Our target is a tetratricopeptide repeat protein from Campylobacter, or possibly one domain of it: MQKDLMSCYAGFGDTLYKMGDFNGAYVKHAVAFGICEEVFGTDGVNLLRAKYYALMAGDLAGLGNKKEALQNYEKALKIANKILEKNGDKHAKSLKAELESKIKEL

Our binder is a nanobody, and it starts from this sequence: EVQLVESGGGLVQPGGSLTLSCAASGFTFRSFLMAWYRQAPGKKRELVAYIFSNGNSEYMKSVKGRFTISRDNAKNSVYLQMNSLRAEDTAVYYCAAFEPASPRWYWGQGTLVTVSS

The two are predicted to dock like this:
């Protein structure tokens, strides 16, 4: 199933990230993101899409691509802010705090 | 506009070889992650190989040792050399490019590879 495949790629990317293999992590997260767009579309305002932007941003930061990392973090932050404005979602609030911390570390 | 045009597909016998080419235009080719995907009849599209801007590459297990991905940044092209082809390699092969800043995958139209007696 496409959602199971998406989760497998994302988990593999997370493991590679923890091992310091930022190139491998980036590819796996990018593949998972592509599946996410096939399943949920390209314009969604949801935490899953924001999470993928943040994951890829972290990978790019690990590769030293700070400009591209910031652009991806900002896309995630925009989504988190939109969700917070609509319903005060606790997970969106947590993600926003994490994103702001990551942006400062760039 | 980003365009990816695959070529080199065709009918080949088991054990044969084939080279796929992908001509890219409309973007800064050297900065993108390039990949080959394939989709067999009735199956989901799967990643075959990828290559970074610096030339580092990786392969799915079933093709490692048989397939080679390469890129020529001066020609804005990516290639897939396929050796020791098997019936299970029969698929439509897609060139794909991933833009880090967007982020976004771009896809070619695909080229059919048929491995059959």
């Amino acid at each position: 199933m496409q959602k199971d495949l998406m989760s497998c790629y994302a988990g593999f990317g997370d493991t590679l990230y923890k091992m310091g293999d930022f190139n491998g992590a980036y590819v796996k997260h990018a593949v998972a993101f592509g599946i996410c767009e096939e399943v949920f579309g390209t314009d969604g305002v949801n935490l899953l899409r924001a999470k993928y932007y943040a994951l890829m941003a972290g990978d790019l930061a690990g590769l030293g691509n700070k400009k591209e990392a910031l652009q991806n973090y900002e896309k995630a932050l925009k989504i988190a802010n939109k969700i917070l404005e609509k319903n005060g979602d606790k997970h969106a609030k947590s993600l926003k705090a994490e994103l702001e911390s990551k942006i400062k570390e760039l | 506009e980003v365009q990816l045009v695959e070529s080199g597909g065709g009918l080949v016998q088991p054990g044969g070889s084939l080279t796929l080419s992908c001509a890219a235009s409309g973007f800064t080719f050297r900065s993108f992650l390039m990949a080959w995907y394939r989709q067999a009849p009735g199956k989901k599209r799967e990643l075959v190989a990828y290559i970074f801007s610096n030339g580092n590459s990786e392969y799915m297990k079933s093709v490692k040792g048989r397939f080679t991905i390469s890129r020529d940044n001066a020609k804005n092209s990516v290639y897939l050399q396929m050796n020791s082809l098997r019936a299970e390699d029969t698929a439509v092969y897609y060139c794909a490019a991933f833009e880090p800043a967007s982020p976004r995958w771009y896809w070619g139209q695909g080229t059919l590879v048929t491995v059959s007696s």

The site is mostly helical. On the target, Y26, V27, A30, V31, F33, Y53 and M56 offer a largely hydrophobic surface, accompanied by polar and charged residues such as N23, E37, E38 and K75. Residues are numbered sequentially along each chain, without an antibody scheme. The structures and effects on binding are all computed, so take them as plausible guesses rather than measurements. Each round mutates the best design so far, which we call the baseline.

Round one is Y50L+A101V, in the binder's CDR2 and CDR3. The starting design has no reliable placement on the target, so we cannot say what either old residue touches. The pair underperforms in silico, and we keep the start. The variant is no easier to place, which leaves no contacts to explain the loss.

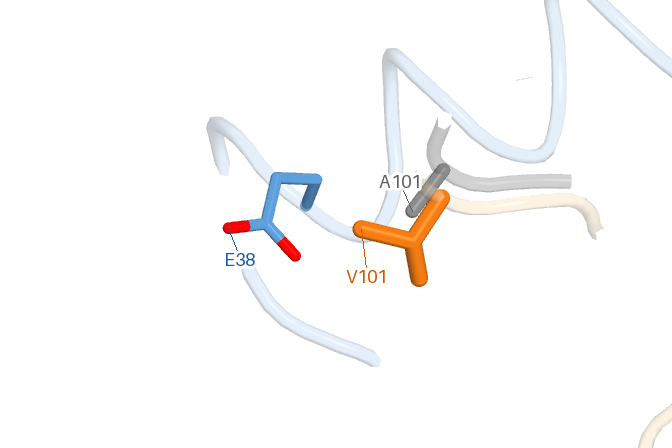
A101V near target E38, with the old binder laid onto the new pose; the old side chain is gray, the new one orange and the target's residues blue. Only one of the repeated predictions is pictured each time, with dashes for its possible hydrogen bonds; the text follows the consensus of the predictions, so the two can differ.

In round two, Y50F removes the hydroxyl from that CDR2 tyrosine, whose partners are still unknown. The mutation is predicted to be tolerated, with no real change, and the baseline stays. The pose remains uncertain, so this says little about what the hydroxyl would do in a formed interface.

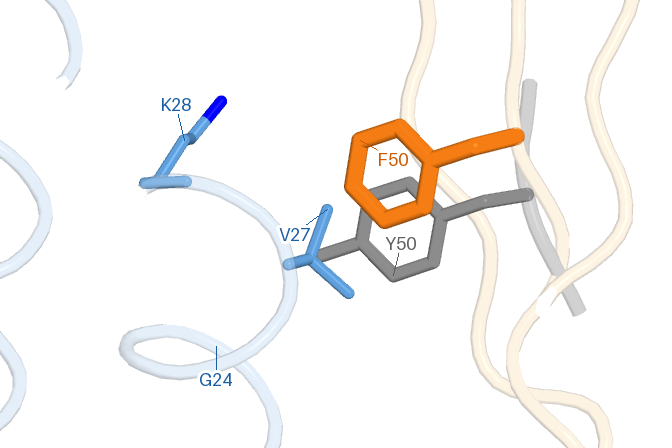
Y50F with target G24, V27 and K28.

Round three is L33I+E58D, in CDR1 and CDR2, again with no known contacts for the old residues. Predicted affinity rises sharply, and this becomes the baseline. We now have a credible pose, in which binder I33 rests against target Y26 and binder D58 makes no lasting contact. Isoleucine branches closer to the backbone and may fit the ring better, while the shorter acid could act indirectly. They arrive together, so neither can claim the gain.

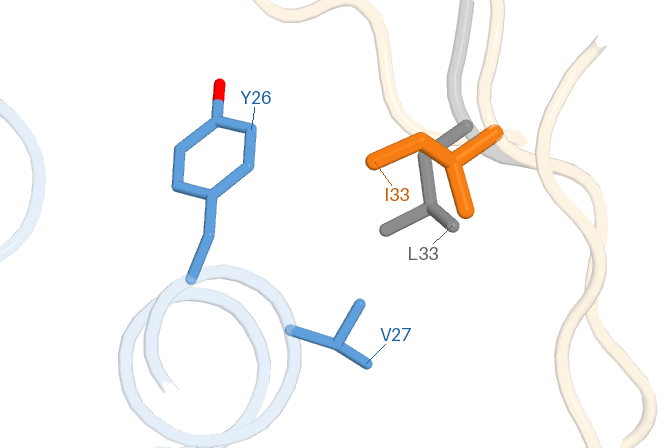
L33I with target Y26 and V27.

Round four takes us to CDR3 with S102Q. The serine makes a backbone hydrogen bond to target K75. This mutation is predicted to be severely damaging, and we leave it behind. Glutamine keeps the same bond, so the contacts do not account for the result.

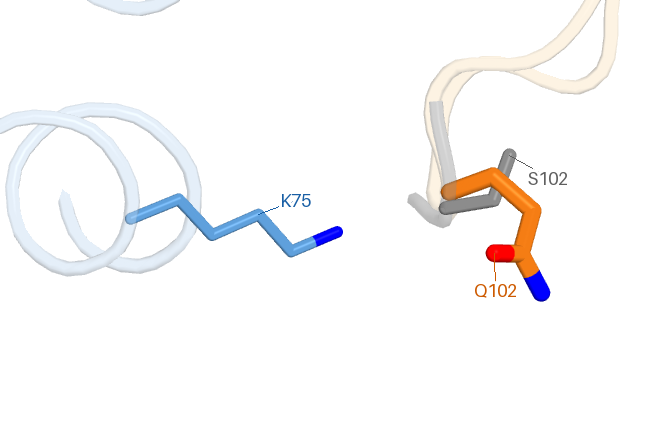
S102Q beside target K75.

For round five we have Y50P+F52I. In the baseline, both CDR2 rings lie against target V27, and binder F52 also meets target N23. The variant underperforms badly in silico, and its placement becomes unreliable. Losing two rings probably uncovers the valine, and proline may also distort the backbone, but we cannot separate those effects.

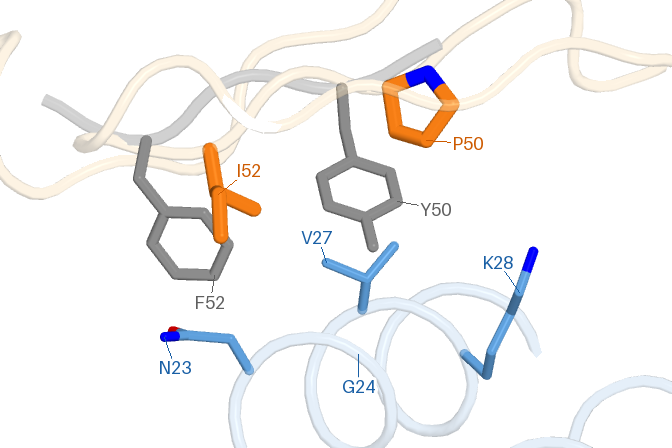
Y50P+F52I with target N23, G24, V27 and K28.

Round six, F52L+F98Y, changes the binder phenylalanine over target N23 and V27, along with one in CDR3 that sits against target Y26 and A30. Predicted affinity falls steeply. No convincing pose emerges. Leucine may cover its patch less well than a flat ring, or the added hydroxyl may lack room.

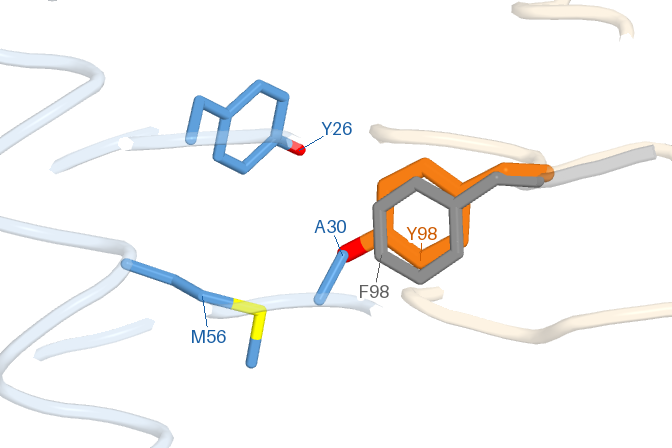
F98Y with target Y26, A30 and M56, the variant laid onto the earlier design's pose.

In round seven, Y50H changes only the binder tyrosine that leans on target V27. The prediction is that this is strongly damaging. Histidine still reaches the valine, but over in CDR3, binder P103 loses its contact with target K75. A smaller, more polar ring is plausibly a poorer partner for valine, and the distant loss suggests that the binder sits a little differently.

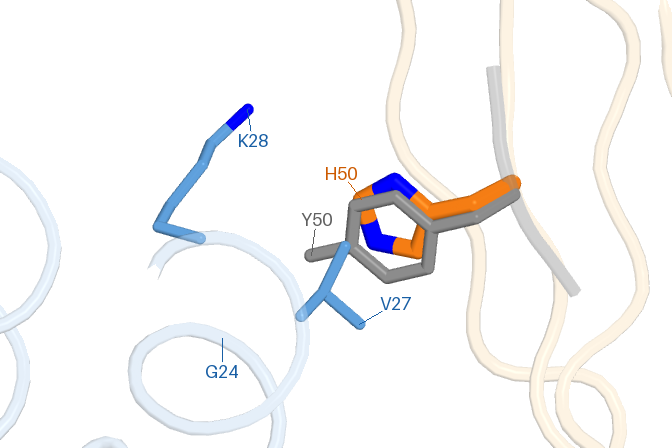
Y50H with target G24, V27 and K28.

Round eight is F98W, enlarging the ring that contacts target Y26 and A30. In silico, it underperforms the baseline by a wide margin. Yet the tryptophan keeps both partners, reaches target F33 and M56, and hydrogen bonds to target Y26. Binder A101 also gains a backbone hydrogen bond to target K75. Meanwhile, binder P103 comes away from target M56 and K75. The larger ring may be crowding out the proline, a reminder that extra contacts at one position need not make a better interface.

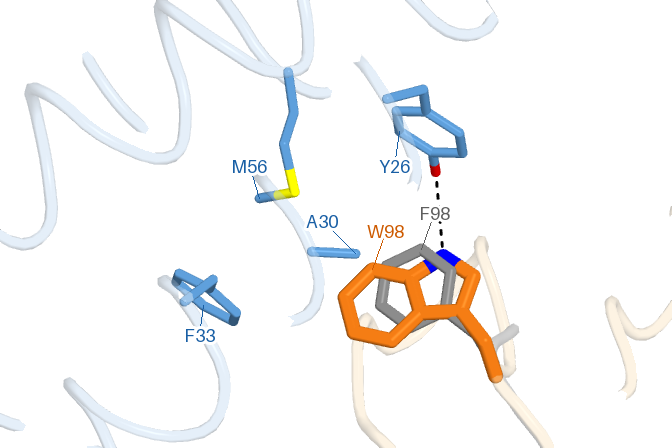
F98W among target Y26, A30, F33 and M56.

Round nine combines N56D+F98I. Binder N56, in CDR2, only grazes target N23, while binder F98 lies on target Y26 and A30. There is a large fall in predicted affinity, and the binder can no longer be placed with confidence. Isoleucine may be the wrong shape to replace the ring, although the new negative charge could contribute.

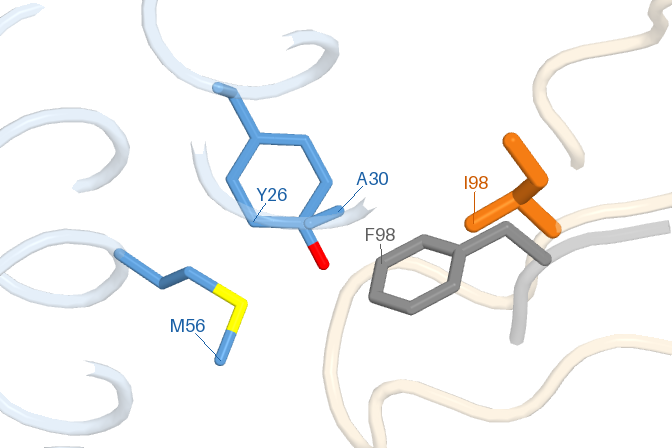
F98I with target Y26, A30 and M56.

With round ten, S102Y, we return to the serine whose backbone bonds to target K75. Tyrosine here is predicted to be highly damaging. We get no dependable pose, and so no contacts to explain it. Perhaps this part of the loop cannot accommodate a rigid aromatic ring.

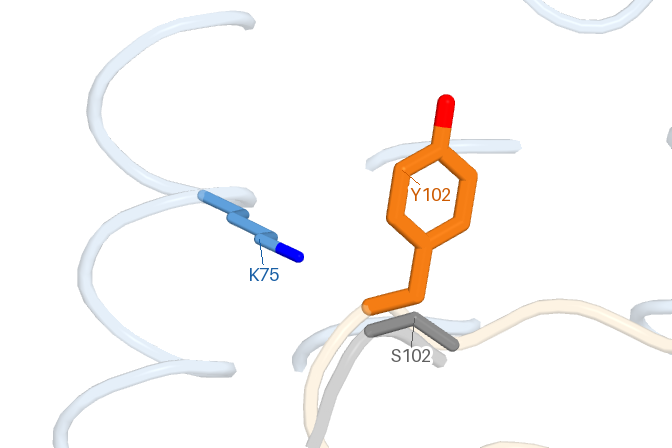
S102Y beside target K75.

Round eleven is N56T+P103G. The asparagine brushes target N23, and the CDR3 proline nestles among target F33, Y53, M56 and K75. The pair greatly underperforms in silico and leaves the pose unresolved. Glycine removes a nonpolar ring and loosens the backbone, which is a likely cost, though this round alone cannot divide the blame.

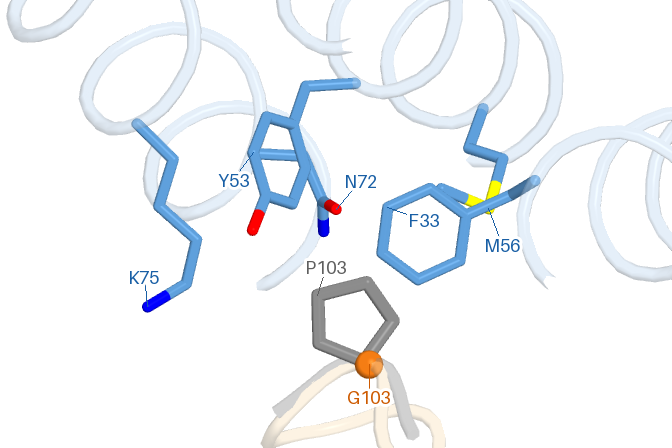
P103G with target F33, Y53, M56, N72 and K75, the variant laid onto the earlier design's pose.

In round twelve, P103Y puts a large side chain in place of the proline that fills that same hollow. Predicted affinity falls a long way, and no trustworthy pose remains. I would infer that hydrophobic bulk is not enough here, and that proline's compact shape or its restraint on the backbone matters.

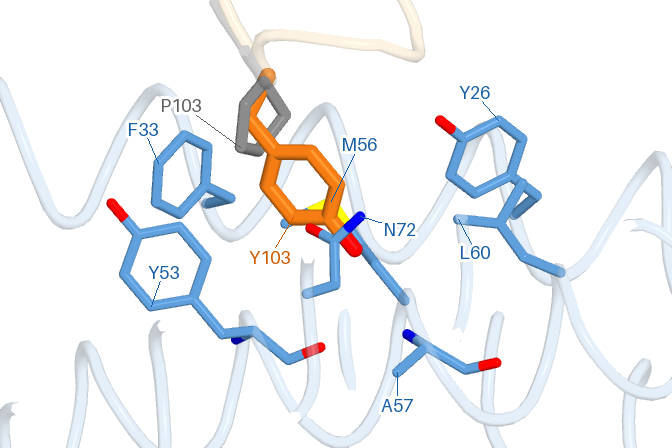
P103Y among target residues including Y26, F33, Y53 and M56.

Round thirteen is F98Y+W105L, both in CDR3. Binder F98 touches target Y26 and A30, and binder W105 both presses on that alanine and hydrogen bonds to its backbone. The combination is predicted to be very damaging, with no clear placement for the variant. Leucine's side chain cannot donate the hydrogen bond, which may matter. But F98Y also appears in the poor pair from round six, so neither mutation is isolated.

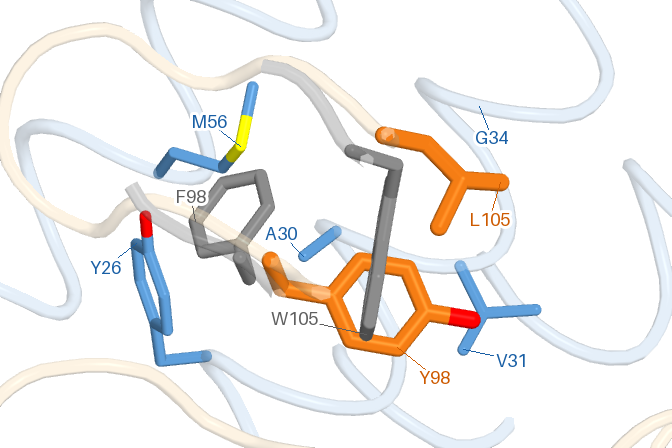
F98Y+W105L with target Y26, A30, V31, G34 and M56.

Round fourteen, I33L+S102T, restores leucine where isoleucine meets target Y26, and adds a methyl group to the serine bonded to target K75. Predicted affinity holds about level, and the baseline is unchanged. The leucine now contacts target V27, and threonine keeps the backbone bond. Binder F98 gains target F33 and M56, and binder P100 gains target E68, while binder L47 loses a backbone hydrogen bond to target Y9. These shifts may offset each other. Isoleucine thus looks dispensable in this setting, which hints at a role for E58D in round three, unless threonine is compensating.

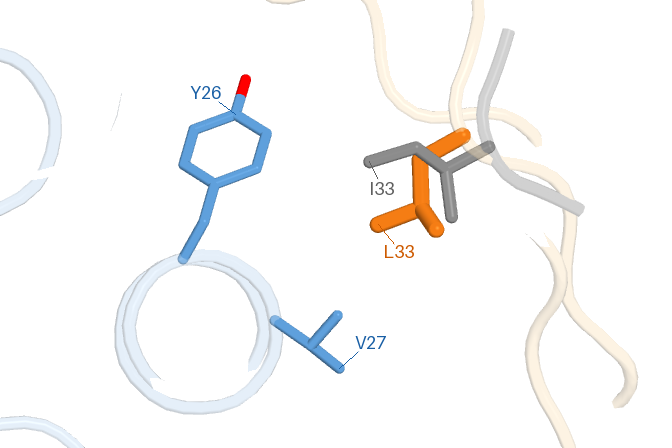
I33L with target Y26 and V27.

In round fifteen we have Y50V+P100D. The tyrosine covers target V27, and the CDR3 proline makes only glancing contact with target Y26 and N72. This variant underperforms heavily in silico and has no settled pose. That fits a need for a large ring at binder position 50, but exchanging a rigid proline for an acid could also upset CDR3.

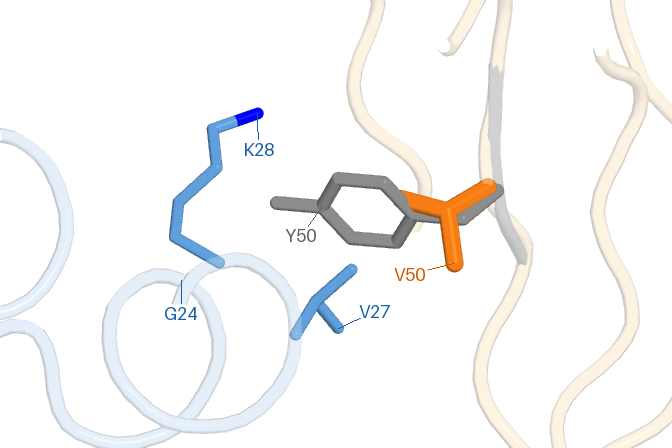
Y50V with target G24, V27 and K28, the variant laid onto the earlier design's pose.

Round sixteen is N56T alone, at the asparagine that skims target N23. It is predicted to be advantageous, and we carry it forward as the baseline. Threonine touches that target residue just as lightly, so the contacts offer no clear reason. The result does point to P103G as the likely source of the damage in round eleven.

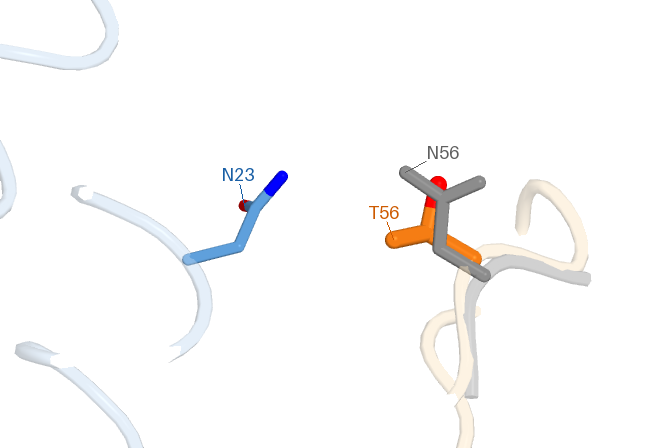
N56T beside target N23.

Round seventeen is E99D+S102R, in CDR3. The glutamate has no persistent target partner, and the serine has its backbone bond to target K75. The pair outperforms the baseline in silico and replaces it. Aspartate likewise has no steady partner, and arginine keeps the backbone bond. The new contacts lie elsewhere: binder R104 forms a salt bridge with target E37 and lies against target T42, and binder T56 settles onto target N23. The two mutations may adjust how the loop sits, though we cannot credit either alone. Since arginine is accommodated here, size alone is unlikely to explain the glutamine and tyrosine results.

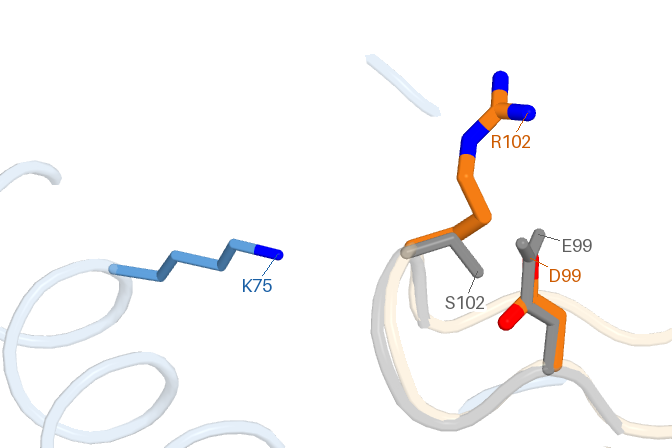
E99D+S102R with target K75.

That gives us the best design overall, carrying L33I+N56T+E58D+E99D+S102R. It far outperforms the start in silico, and its interface is predicted with confidence. Here is its sequence: EVQLVESGGGLVQPGGSLTLSCAASGFTFRSFIMAWYRQAPGKKRELVAYIFSNGTSDYMKSVKGRFTISRDNAKNSVYLQMNSLRAEDTAVYYCAAFDPARPRWYWGQGTLVTVSS

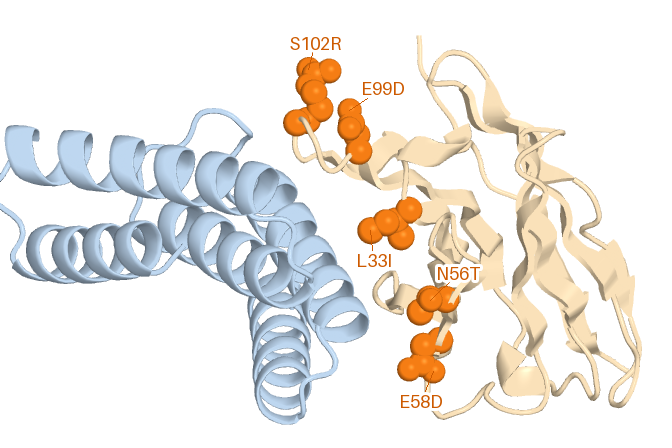
The whole final complex, with the target pale blue, the binder pale orange and the side chains that differ from the start as orange spheres.

So what does this target want from a binder? The predictions favor closely fitted, mostly nonpolar side chains over its helices. That means binder Y50 and F52 as large rings over target V27, an aliphatic residue at binder position 33, and binder F98 against target Y26 and A30. Binder P103 supplies a compact ring for target F33, Y53 and M56, and binder W105 a hydrogen bond donor for the backbone of target A30.

Around that core, the modelled complex pairs binder R104 and R45 with target E37 and E38, and the backbone of binder residues 101 and 102 with target K75. In the framework, binder K44 meets target M1 and L5, and binder L47 meets target Y9 and V31, though no round tests the framework. The predictions also favor threonine at binder position 56, D58 together with I33, and D99 together with R102, even though binder D58 lies near the like charge of target D21.

They argue against shrinking the CDR2 rings, enlarging binder F98 to tryptophan, replacing binder P103, or putting glutamine or tyrosine at binder position 102. On the whole, they favor keeping the central rings as they are and adjusting the residues around them.